The target is a putative nucleic acid-binding Zn-ribbon protein from Sphingosinicella, possibly just one domain of it: MKTPYDRDSLLRRNELEDIRQALVAAETQLTSFANAIMDADAALRRSREARDAGPVFDVGPDAATRRFEIIRLTRELARLEDEIERLRAALLVKFEALRPIELASEDYRTHRS

The starting binder is a nanobody of 119 residues: QVQLQESGGGLVQAGGSLRLSCAASERISSINFMGWYRQAPGKEREFVATISRGGSTNYADSVKGRFTISRDNAKNTVYLQMNSLKPEDTAVYYCAALLIRGESVRLYWGQGTQVTVSS

Structure prediction before any mutation:
């Protein structure tokens, strides 16, 4: 049985799913950038050790390049964290708006059946 | 300043299991990522596993299905359960913590714990 709330409930569910998908994408990218920072820092530690061990120090990116990459990725991480917080807040607001609509739809069905 | 202390390393036969622990001096619920890297003699420190503040996990291909990272916020500890261990898993395992504070990122490493897998 269709109720007067069915279209609004569907619309709200679609909004929630859009936010959920955006949140997953942002969290995936945050993880990728975090791993890239950890990898770059681990490589910096190795480069220092190789330089101290002897004269053979070759073809990888130099320390300045790796430090610039860490700075760049740090800025991207900060932007993503802010975006994730905004998406989580939006998800909560949309979820709380949907609950009364679904309860009303359930109540309508009960009183009409 | 976050201090990280690993424990649980040791000698184990191939096919065996170990669980590594990483205790943090700050609440891990406020640390954006924690994870494990490992370094074998003569090799680069390589990624093993990470867990985000929200609980999302990521693994290196070489350990998927054998290793599990988890967190216990009440104990302020991250675990790495290592099953079906192979000699090539032999390395010093380092705990890492990455904190995002405004526009700055802080990265901390533990001292490492030795894992030796004998054939």
């Amino acid at each position: 049985m269709k109720t007067p709330y069915d279209r609004d409930s569907l619309l709200r569910r679609n909004e929630l799913e859009d936010i959920r998908q955006a949140l997953v994408a942002a969290e995936t990218q945050l993880t990728s950038f975090a791993n890239a920072i950890m990898d770059a820092d681990a490589a910096l530690r190795r480069s220092r050790e190789a330089r101290d061990a002897g004269p053979v120090f070759d073809v990888g990116p130099d320390a300045a390049t790796r430090r610039f990459e860490i700075i760049r990725l740090t800025r991207e991480l900060a932007r993503l964290e802010d975006e994730i917080e905004r998406l989580r807040a939006a998800l909560l607001v949309k979820f709380e708006a949907l609950r009364p609509i679904e309860l009303a739809s359930e109540d309508y069905r009960t009183h009409r059946s | 300043q976050v201090q990280l202390q690993e424990s649980g390393g040791g000698l184990v036969q191939a096919g065996g299991s170990l669980r590594l622990s990483c205790a943090a001096s700050e609440r891990i619920s406020s640390i954006n990522f924690m994870g494990w890297y490992r370094q074998a003699p003569g090799k680069e420190r390589e990624f093993v596993a990470t867990i985000s503040r929200g609980g999302s996990t990521n693994y290196a291909d070489s350990v998927k299905g054998r290793f599990t990272i988890s967190r216990d916020n009440a104990k302020n500890t991250v675990y790495l359960q290592m099953n079906s261990l192979k000699p090539e898993d032999t390395a010093v395992y380092y705990c890492a913590a990455l904190l995002i504070r405004g526009e700055s990122v802080r990265l901390y490493w533990g001292q490492g714990t030795q894992v030796t897998v004998s054939s």

The site is helical. Target Leu30, Ala34, Ile37, Met38 and Leu77 form a nonpolar patch, which the nanobody covers with Phe33 from CDR1 and Leu98, Ile100 and Leu107 from CDR3. Target Asp39, Asp41, Arg46 and Glu81 supply hydrogen bonds and salt bridges, several of them to the nanobody's framework. Residues are numbered sequentially along each chain, not by an antibody scheme. All structures and outcomes here are computed predictions, and none has been measured. Each variant is built on and compared with the baseline, the best design so far.

What does p.Ser104Ile do, placing a branched nonpolar side chain in CDR3?

Result: Predicted affinity is about the same, and the baseline stays. Ser104 only grazes target Thr74, and isoleucine finds no lasting partner, so the added nonpolar surface seems to go unused.

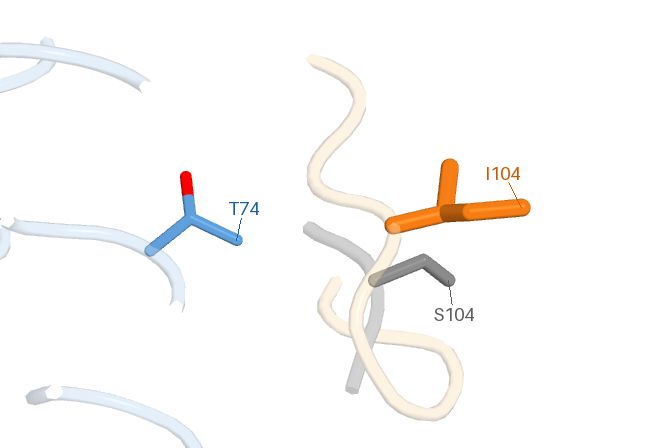
The mutation p.Ser104Ile beside target Thr74, with the old side chain in gray, the new one in orange and the target in blue. Dashes in these pictures mark polar contacts in a single prediction; the text follows the consensus of the predictions, so the two can differ.

How does the nanobody fare with p.Phe33Met/p.Asn58His/p.Leu98Tyr, a mutation in each CDR?

Result: It is a poorer predicted binder and is set aside. In the baseline, Phe33 rests on target Leu30, Thr31 and Ala34, Leu98 lies against target Ala34, Ile37 and Met38, and Asn58 skims target Thr31 and Asn35. The variant cannot be placed reliably. Disturbed nonpolar packing is a plausible cause, but no single mutation can be blamed.

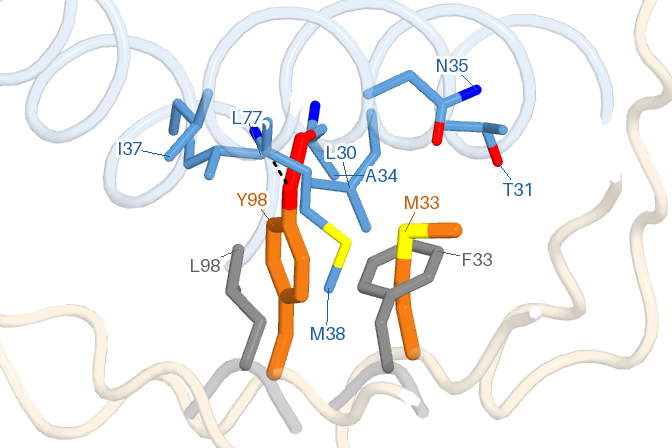
The mutations p.Leu98Tyr/p.Phe33Met with target Leu30, Ala34, Ile37 and Met38.

What follows from shortening a CDR3 side chain with p.Leu107Val?

Result: Predicted affinity rises, making this the baseline. Leu107 lies against target Met38 and Asp41. Valine keeps the Asp41 contact, and its backbone hydrogen-bonds to target Arg45. The smaller residue may let the main chain settle closer, outweighing the packing lost between framework Glu44 and target Arg46, and between framework Arg45 and target Ala42.

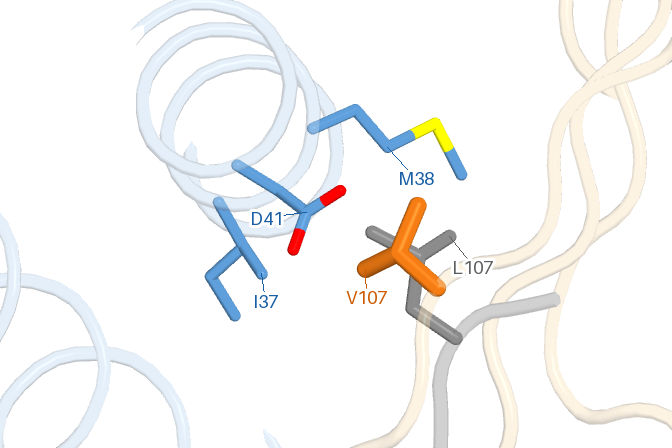
The mutation p.Leu107Val with target Ile37, Met38 and Asp41.

What happens when p.Asn58Gly/p.Leu98His removes a CDR2 side chain and makes a CDR3 residue polar?

Result: The predicted loss is large, so neither is kept. Baseline Asn58 touches target Thr31, while Leu98 covers target Ala34, Ile37 and Met38. No trustworthy complex emerges for the variant. Histidine probably suits that oily surface badly, although glycine may contribute by loosening CDR2.

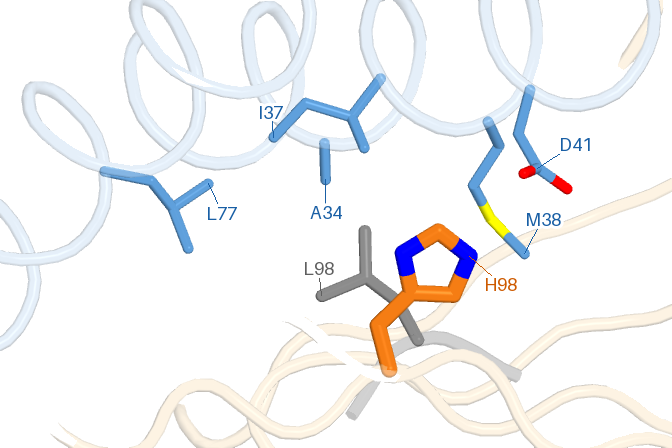
The mutation p.Leu98His with target Ala34, Ile37 and Met38.

How does p.Ala96Asp/p.Val107Asn do, with polar groups toward both ends of CDR3?

Result: Predicted affinity falls sharply, and the baseline holds. Ala96 sits at the edge of target Met38, and Val107 meets target Asp41 and Arg45. The variant's position is uncertain, but an acid near methionine, on a helix already bearing Asp39 and Asp41, is likely to be costly. Its effect cannot be separated from the asparagine's.

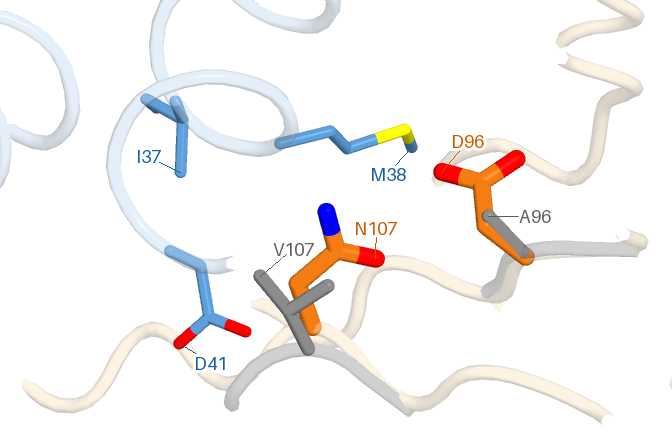
The p.Ala96Asp/p.Val107Asn variant laid onto the earlier design's pose, with target Ile37, Met38 and Asp41.

What about p.Phe33Tyr/p.Thr50Asp, adding a hydroxyl in CDR1 and a charge in CDR2?

Result: This is a far poorer predicted binder and is dropped. Baseline Phe33 nestles against target Leu30, Ala34 and Leu77, and Thr50 brushes target Thr31 and Asn35. The new contacts cannot be read with confidence. Either polar group might have to shed water without gaining a partner.

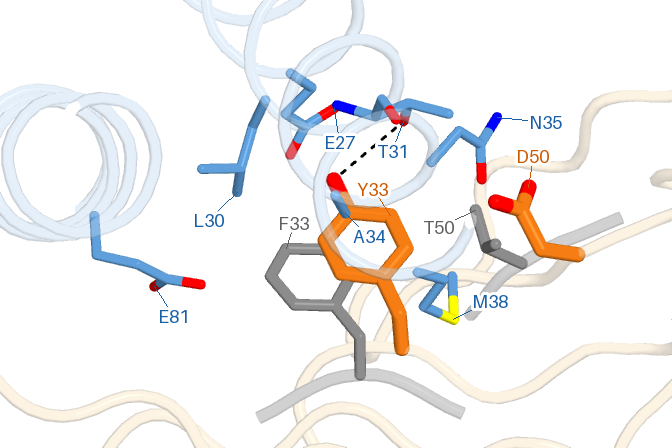
The mutations p.Phe33Tyr/p.Thr50Asp with target Leu30, Thr31, Ala34 and Asn35.

What does a long, positive side chain at the base of CDR3 do, in p.Ala96Arg?

Result: It brings a predicted loss, so alanine remains. The original methyl group only just reaches target Met38, and the arginine variant has no dependable binding geometry. The position may lack the room, or the polar surroundings, that arginine needs.

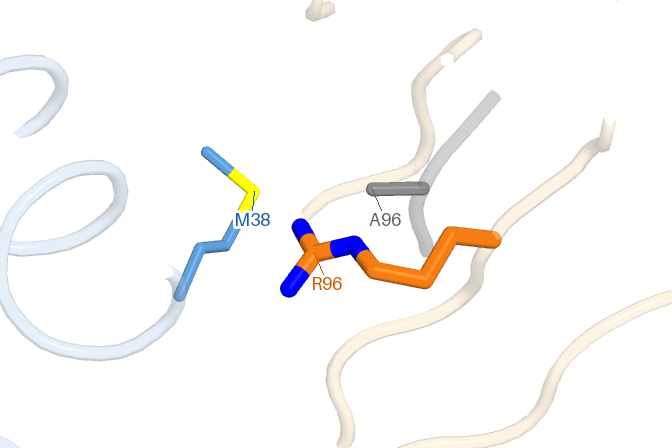
The mutation p.Ala96Arg beside target Met38.

Does p.Asn32Tyr/p.Ser52Glu/p.Ile100Arg, spread across the three CDRs, shift the balance?

Result: Predicted affinity hardly moves, and the variant is not adopted. Tyr32 preserves the hydrogen bond that Asn32 makes to target Glu81 and adds packing on target Leu77 and Glu81. Glu52 grazes target Arg88, where serine has no steady contact. Arg100, however, trades isoleucine's hold on Leu77 for glancing contacts, and binder Leu98 loses target Ile37. These changes may cancel.

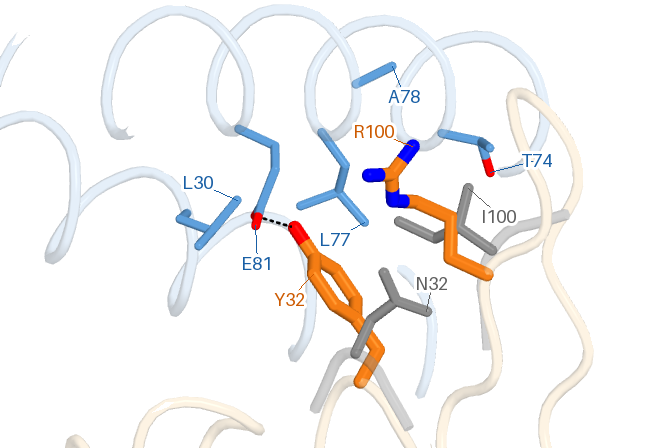
The mutations p.Asn32Tyr/p.Ile100Arg with target Leu77, Ala78 and Glu81.

What comes of p.Ser56Ile/p.Glu103Asp, which removes a CDR2 hydroxyl and shortens a CDR3 acid?

Result: There is no clear predicted change, and the baseline stands. Ile56 still lies against target Glu27 but lacks serine's hydrogen bonds to Glu27 and Arg88, and binder Trp109 loses target Met38. Either acid at 103 merely skims target Thr74 and Arg75. The lost bonds may be worth little because water can replace them.

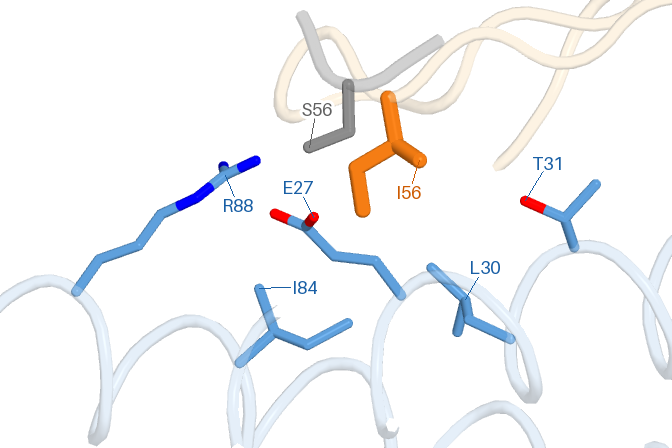
The mutation p.Ser56Ile with target Glu27, Thr31 and Arg88.

How do small hydroxyl side chains in CDR2 and CDR3 perform, in p.Asn58Ser/p.Val105Thr?

Result: They give a predicted gain, and both enter the baseline. Position 58 exchanges packing on target Thr31 for a hydrogen bond to target Asn35. Thr105 gives up valine's contact with target Ile37 but stays against target Thr74 and hydrogen-bonds to it, as a similar shape with a hydroxyl allows. Framework Tyr37 also engages target Asp39 more fully, while losses include the salt bridge from binder Arg53 to target Glu81.

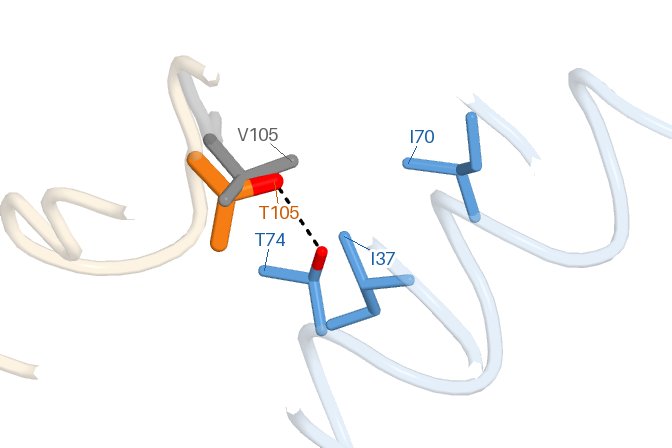
The mutation p.Val105Thr with target Ile37, Ile70 and Thr74.

What if p.Thr105Val restores valine while Ser58 stays?

Result: Predicted affinity falls, so threonine is retained. Valine regains target Ile37 but cannot hydrogen-bond to target Thr74. Binder Ser58 also loses its bond to target Asn35, though the Arg53 salt bridge returns. This isolates a benefit of Thr105 in this background, plausibly from its hydroxyl.

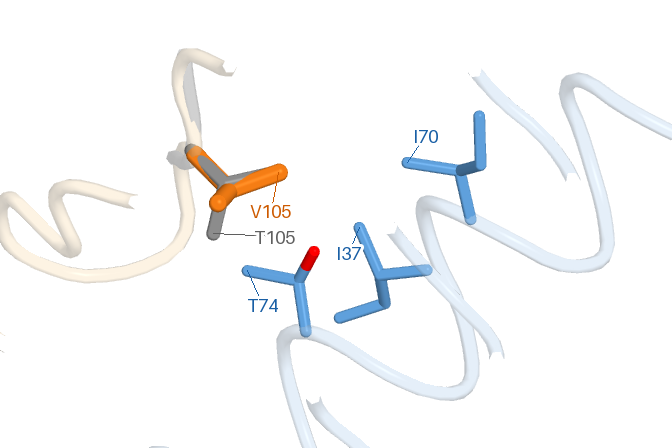
The mutation p.Thr105Val with target Ile37, Ile70 and Thr74.

Do the conservative swaps p.Ser56Thr/p.Ile100Leu, in CDR2 and CDR3, make a difference?

Result: The variant is a better predicted binder and becomes the baseline. Thr56 hydrogen-bonds to target Glu27, which Ser56 by now only brushes. Leu100 keeps isoleucine's contact with target Leu77 and extends to Ala78, perhaps because it branches farther from the backbone. Binder Arg53 regains target Glu81, while Ser58 loses its bond to target Asn35. Neither mutation can be credited alone.

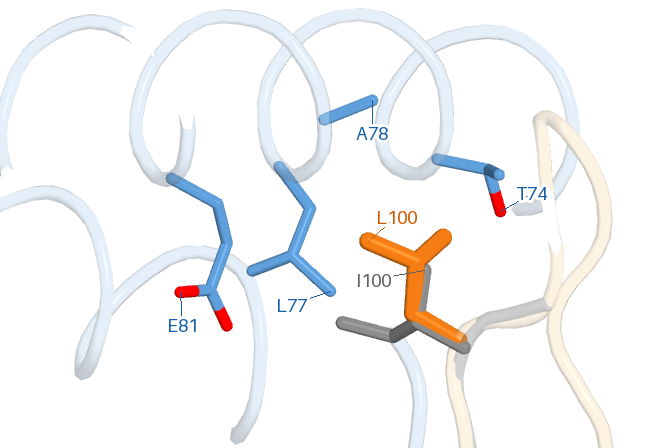
The mutation p.Ile100Leu with target Thr74, Leu77, Ala78 and Glu81.

What happens when p.Phe33Asn/p.Thr50Tyr takes a ring out of CDR1 and adds one to CDR2?

Result: A large predicted loss rules the pair out. It removes the Phe33 ring from target Leu30, Thr31 and Ala34 and replaces Thr50, which hydrogen-bonds to target Asn35. With no convincing placement for the variant, lost nonpolar cover and crowding by tyrosine both remain possible causes.

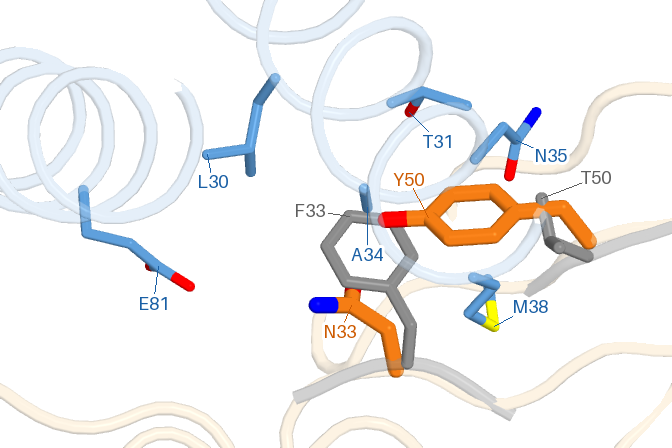
The p.Phe33Asn/p.Thr50Tyr variant laid onto the earlier design's pose, with target Leu30, Thr31, Ala34 and Asn35.

How does p.Gly54Ser/p.Leu99Ile, altering CDR2 and CDR3, compare?

Result: Predicted affinity stays level, and the baseline is unchanged. Gly54 lies just within reach of target Arg88, whereas serine hydrogen-bonds to target Glu27. Neither residue at 99 holds a target contact. An extra hydrogen bond does not guarantee a predicted gain.

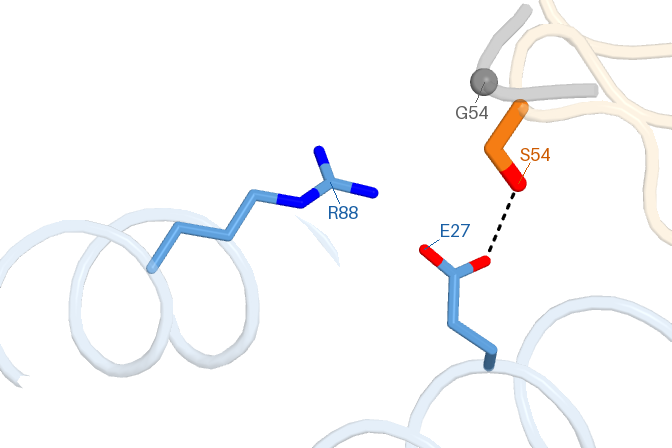
The mutation p.Gly54Ser with target Glu27 and Arg88.

What do larger, ring-bearing side chains bring in p.Thr56His/p.Thr105His/p.Val107Trp?

Result: They make a poorer predicted binder and are discarded. His56 touches target Glu27 without threonine's hydrogen bond. His105 keeps a bond to target Thr74, adds one to Asp41 and meets Ile37. Trp107 covers target Ala34 and Met38 but gives up valine's contacts with target Asp41 and Arg45. Framework Tyr37 also lets go of target Asp39, suggesting that the added bulk shifts the interface.

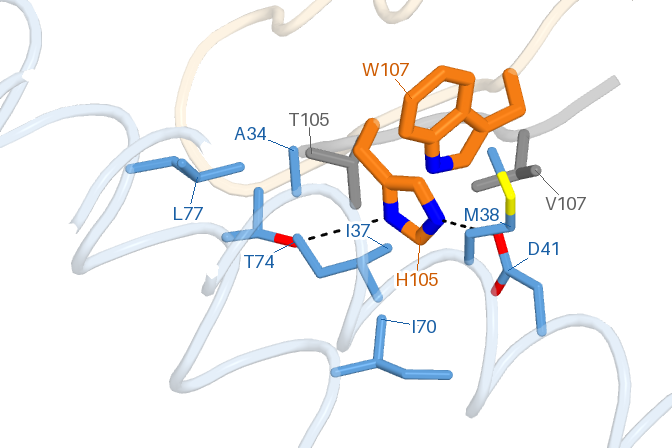
The mutations p.Thr105His/p.Val107Trp with target Ala34, Ile37, Met38, Asp41 and Thr74.

What is the effect of exchanging hydroxyls for methyls with p.Thr56Val/p.Thr105Val?

Result: Predicted binding is much the same, and both threonines stay. Val56 rests on target Glu27 and Val105 on target Ile37 and Thr74, without the former hydrogen bonds. The contacts do not explain why p.Thr105Val is tolerated here but not earlier, so that hydroxyl's value seems to depend on context.

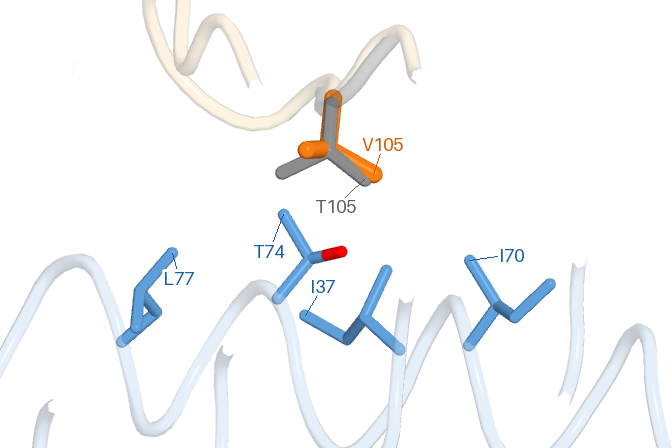
The mutation p.Thr105Val with target Ile37, Ile70, Thr74 and Leu77.

What does p.Gly54Ser/p.Glu103Gly/p.Ser104Ile do, joining a CDR2 mutation to two neighbors in CDR3?

Result: Predicted affinity rises, and all three are carried forward. Ser54 again replaces a faint contact with target Arg88 by a hydrogen bond to target Glu27. Positions 103 and 104 only graze target Thr74 before and after, but binder Thr105 now reaches target Ile37. Glycine may let the loop relax into place. Earlier variants containing Ser54 or Ile104 show no predicted gain, so Gly103, the combination or the changed background could be responsible.

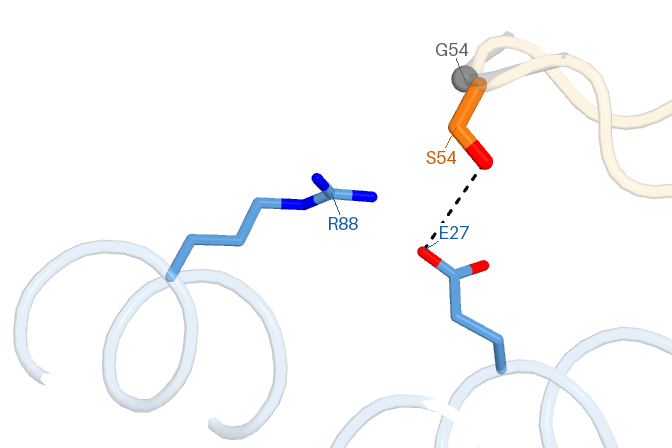
The mutation p.Gly54Ser near target Glu27 and Arg88.

How does an aromatic ring fare at the base of CDR3, in p.Ala96Phe?

Result: The outcome is a predicted loss, and Ala96 is kept. Phenylalanine presses on target Met38, which alanine scarcely reaches, and binder Trp109 joins it. However, binder Thr50 loses target Asn35 and Met38, and Tyr37 loses its bond to the backbone of target Asp39. The ring appears to gain its contact at its neighbors' expense.

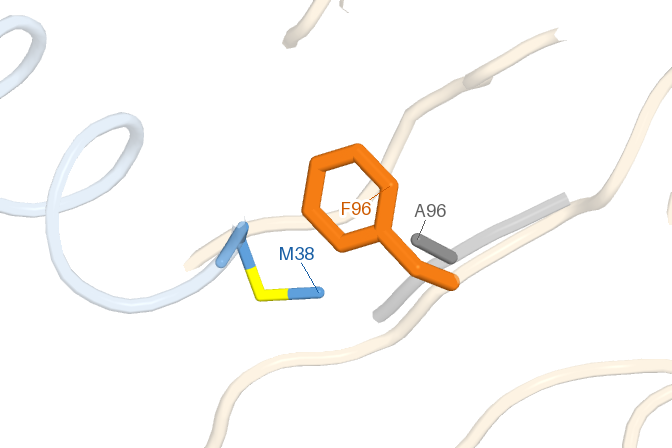
The mutation p.Ala96Phe beside target Met38.

The best design overall carries p.Gly54Ser/p.Ser56Thr/p.Asn58Ser/p.Ile100Leu/p.Glu103Gly/p.Ser104Ile/p.Val105Thr/p.Leu107Val. It is a far better predicted binder than the starting nanobody, with an interface modelled at moderate confidence.

Its sequence is: QVQLQESGGGLVQAGGSLRLSCAASERISSINFMGWYRQAPGKEREFVATISRSGTTSYADSVKGRFTISRDNAKNTVYLQMNSLKPEDTAVYYCAALLLRGGITRVYWGQGTQVTVSS

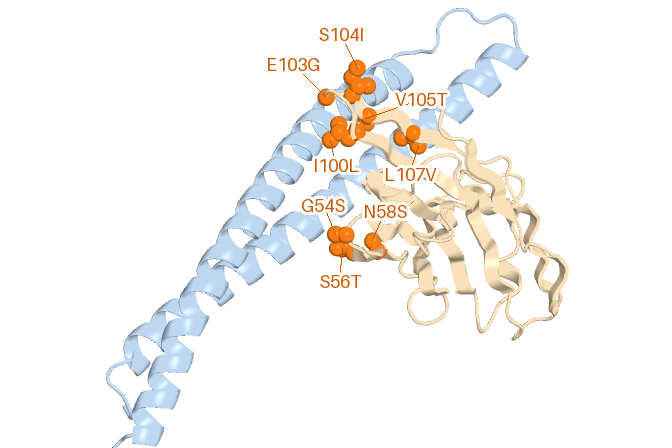
The whole final complex, with the target in pale blue, the binder in pale orange and side chains that differ from the start as orange spheres.

Against this target, the predictions favor a nonpolar center: binder Phe33 on target Leu30, Thr31 and Ala34, Leu98 on target Ala34, Ile37 and Met38, and Leu100 on target Leu77 and Ala78. Beside target Met38 they prefer compact binder residues, alanine at 96 and valine at 107.

Around that center, they favor small hydroxyl side chains, with binder Thr50 and Ser58 facing target Asn35, Ser54 facing target Glu27 and Thr105 facing target Thr74, although the worth of an individual bond varies with its background. The best design also retains Asn32 and Arg53 at target Glu81, and framework contacts from Tyr37 to target Asn35, Met38 and Asp39, from Glu44 to target Arg46, and from Trp109 to target Asp41, Ala42 and Arg45.

The predictions argue against bulk or charge at binder position 96, and against putting rings at 56, 105 and 107 together. Every variant replacing Phe33, Thr50 or Leu98 is a poorer predicted binder, though none changes one of them alone. Modest adjustments that preserve the central packing and the framework's hydrogen bonds are the most favored route.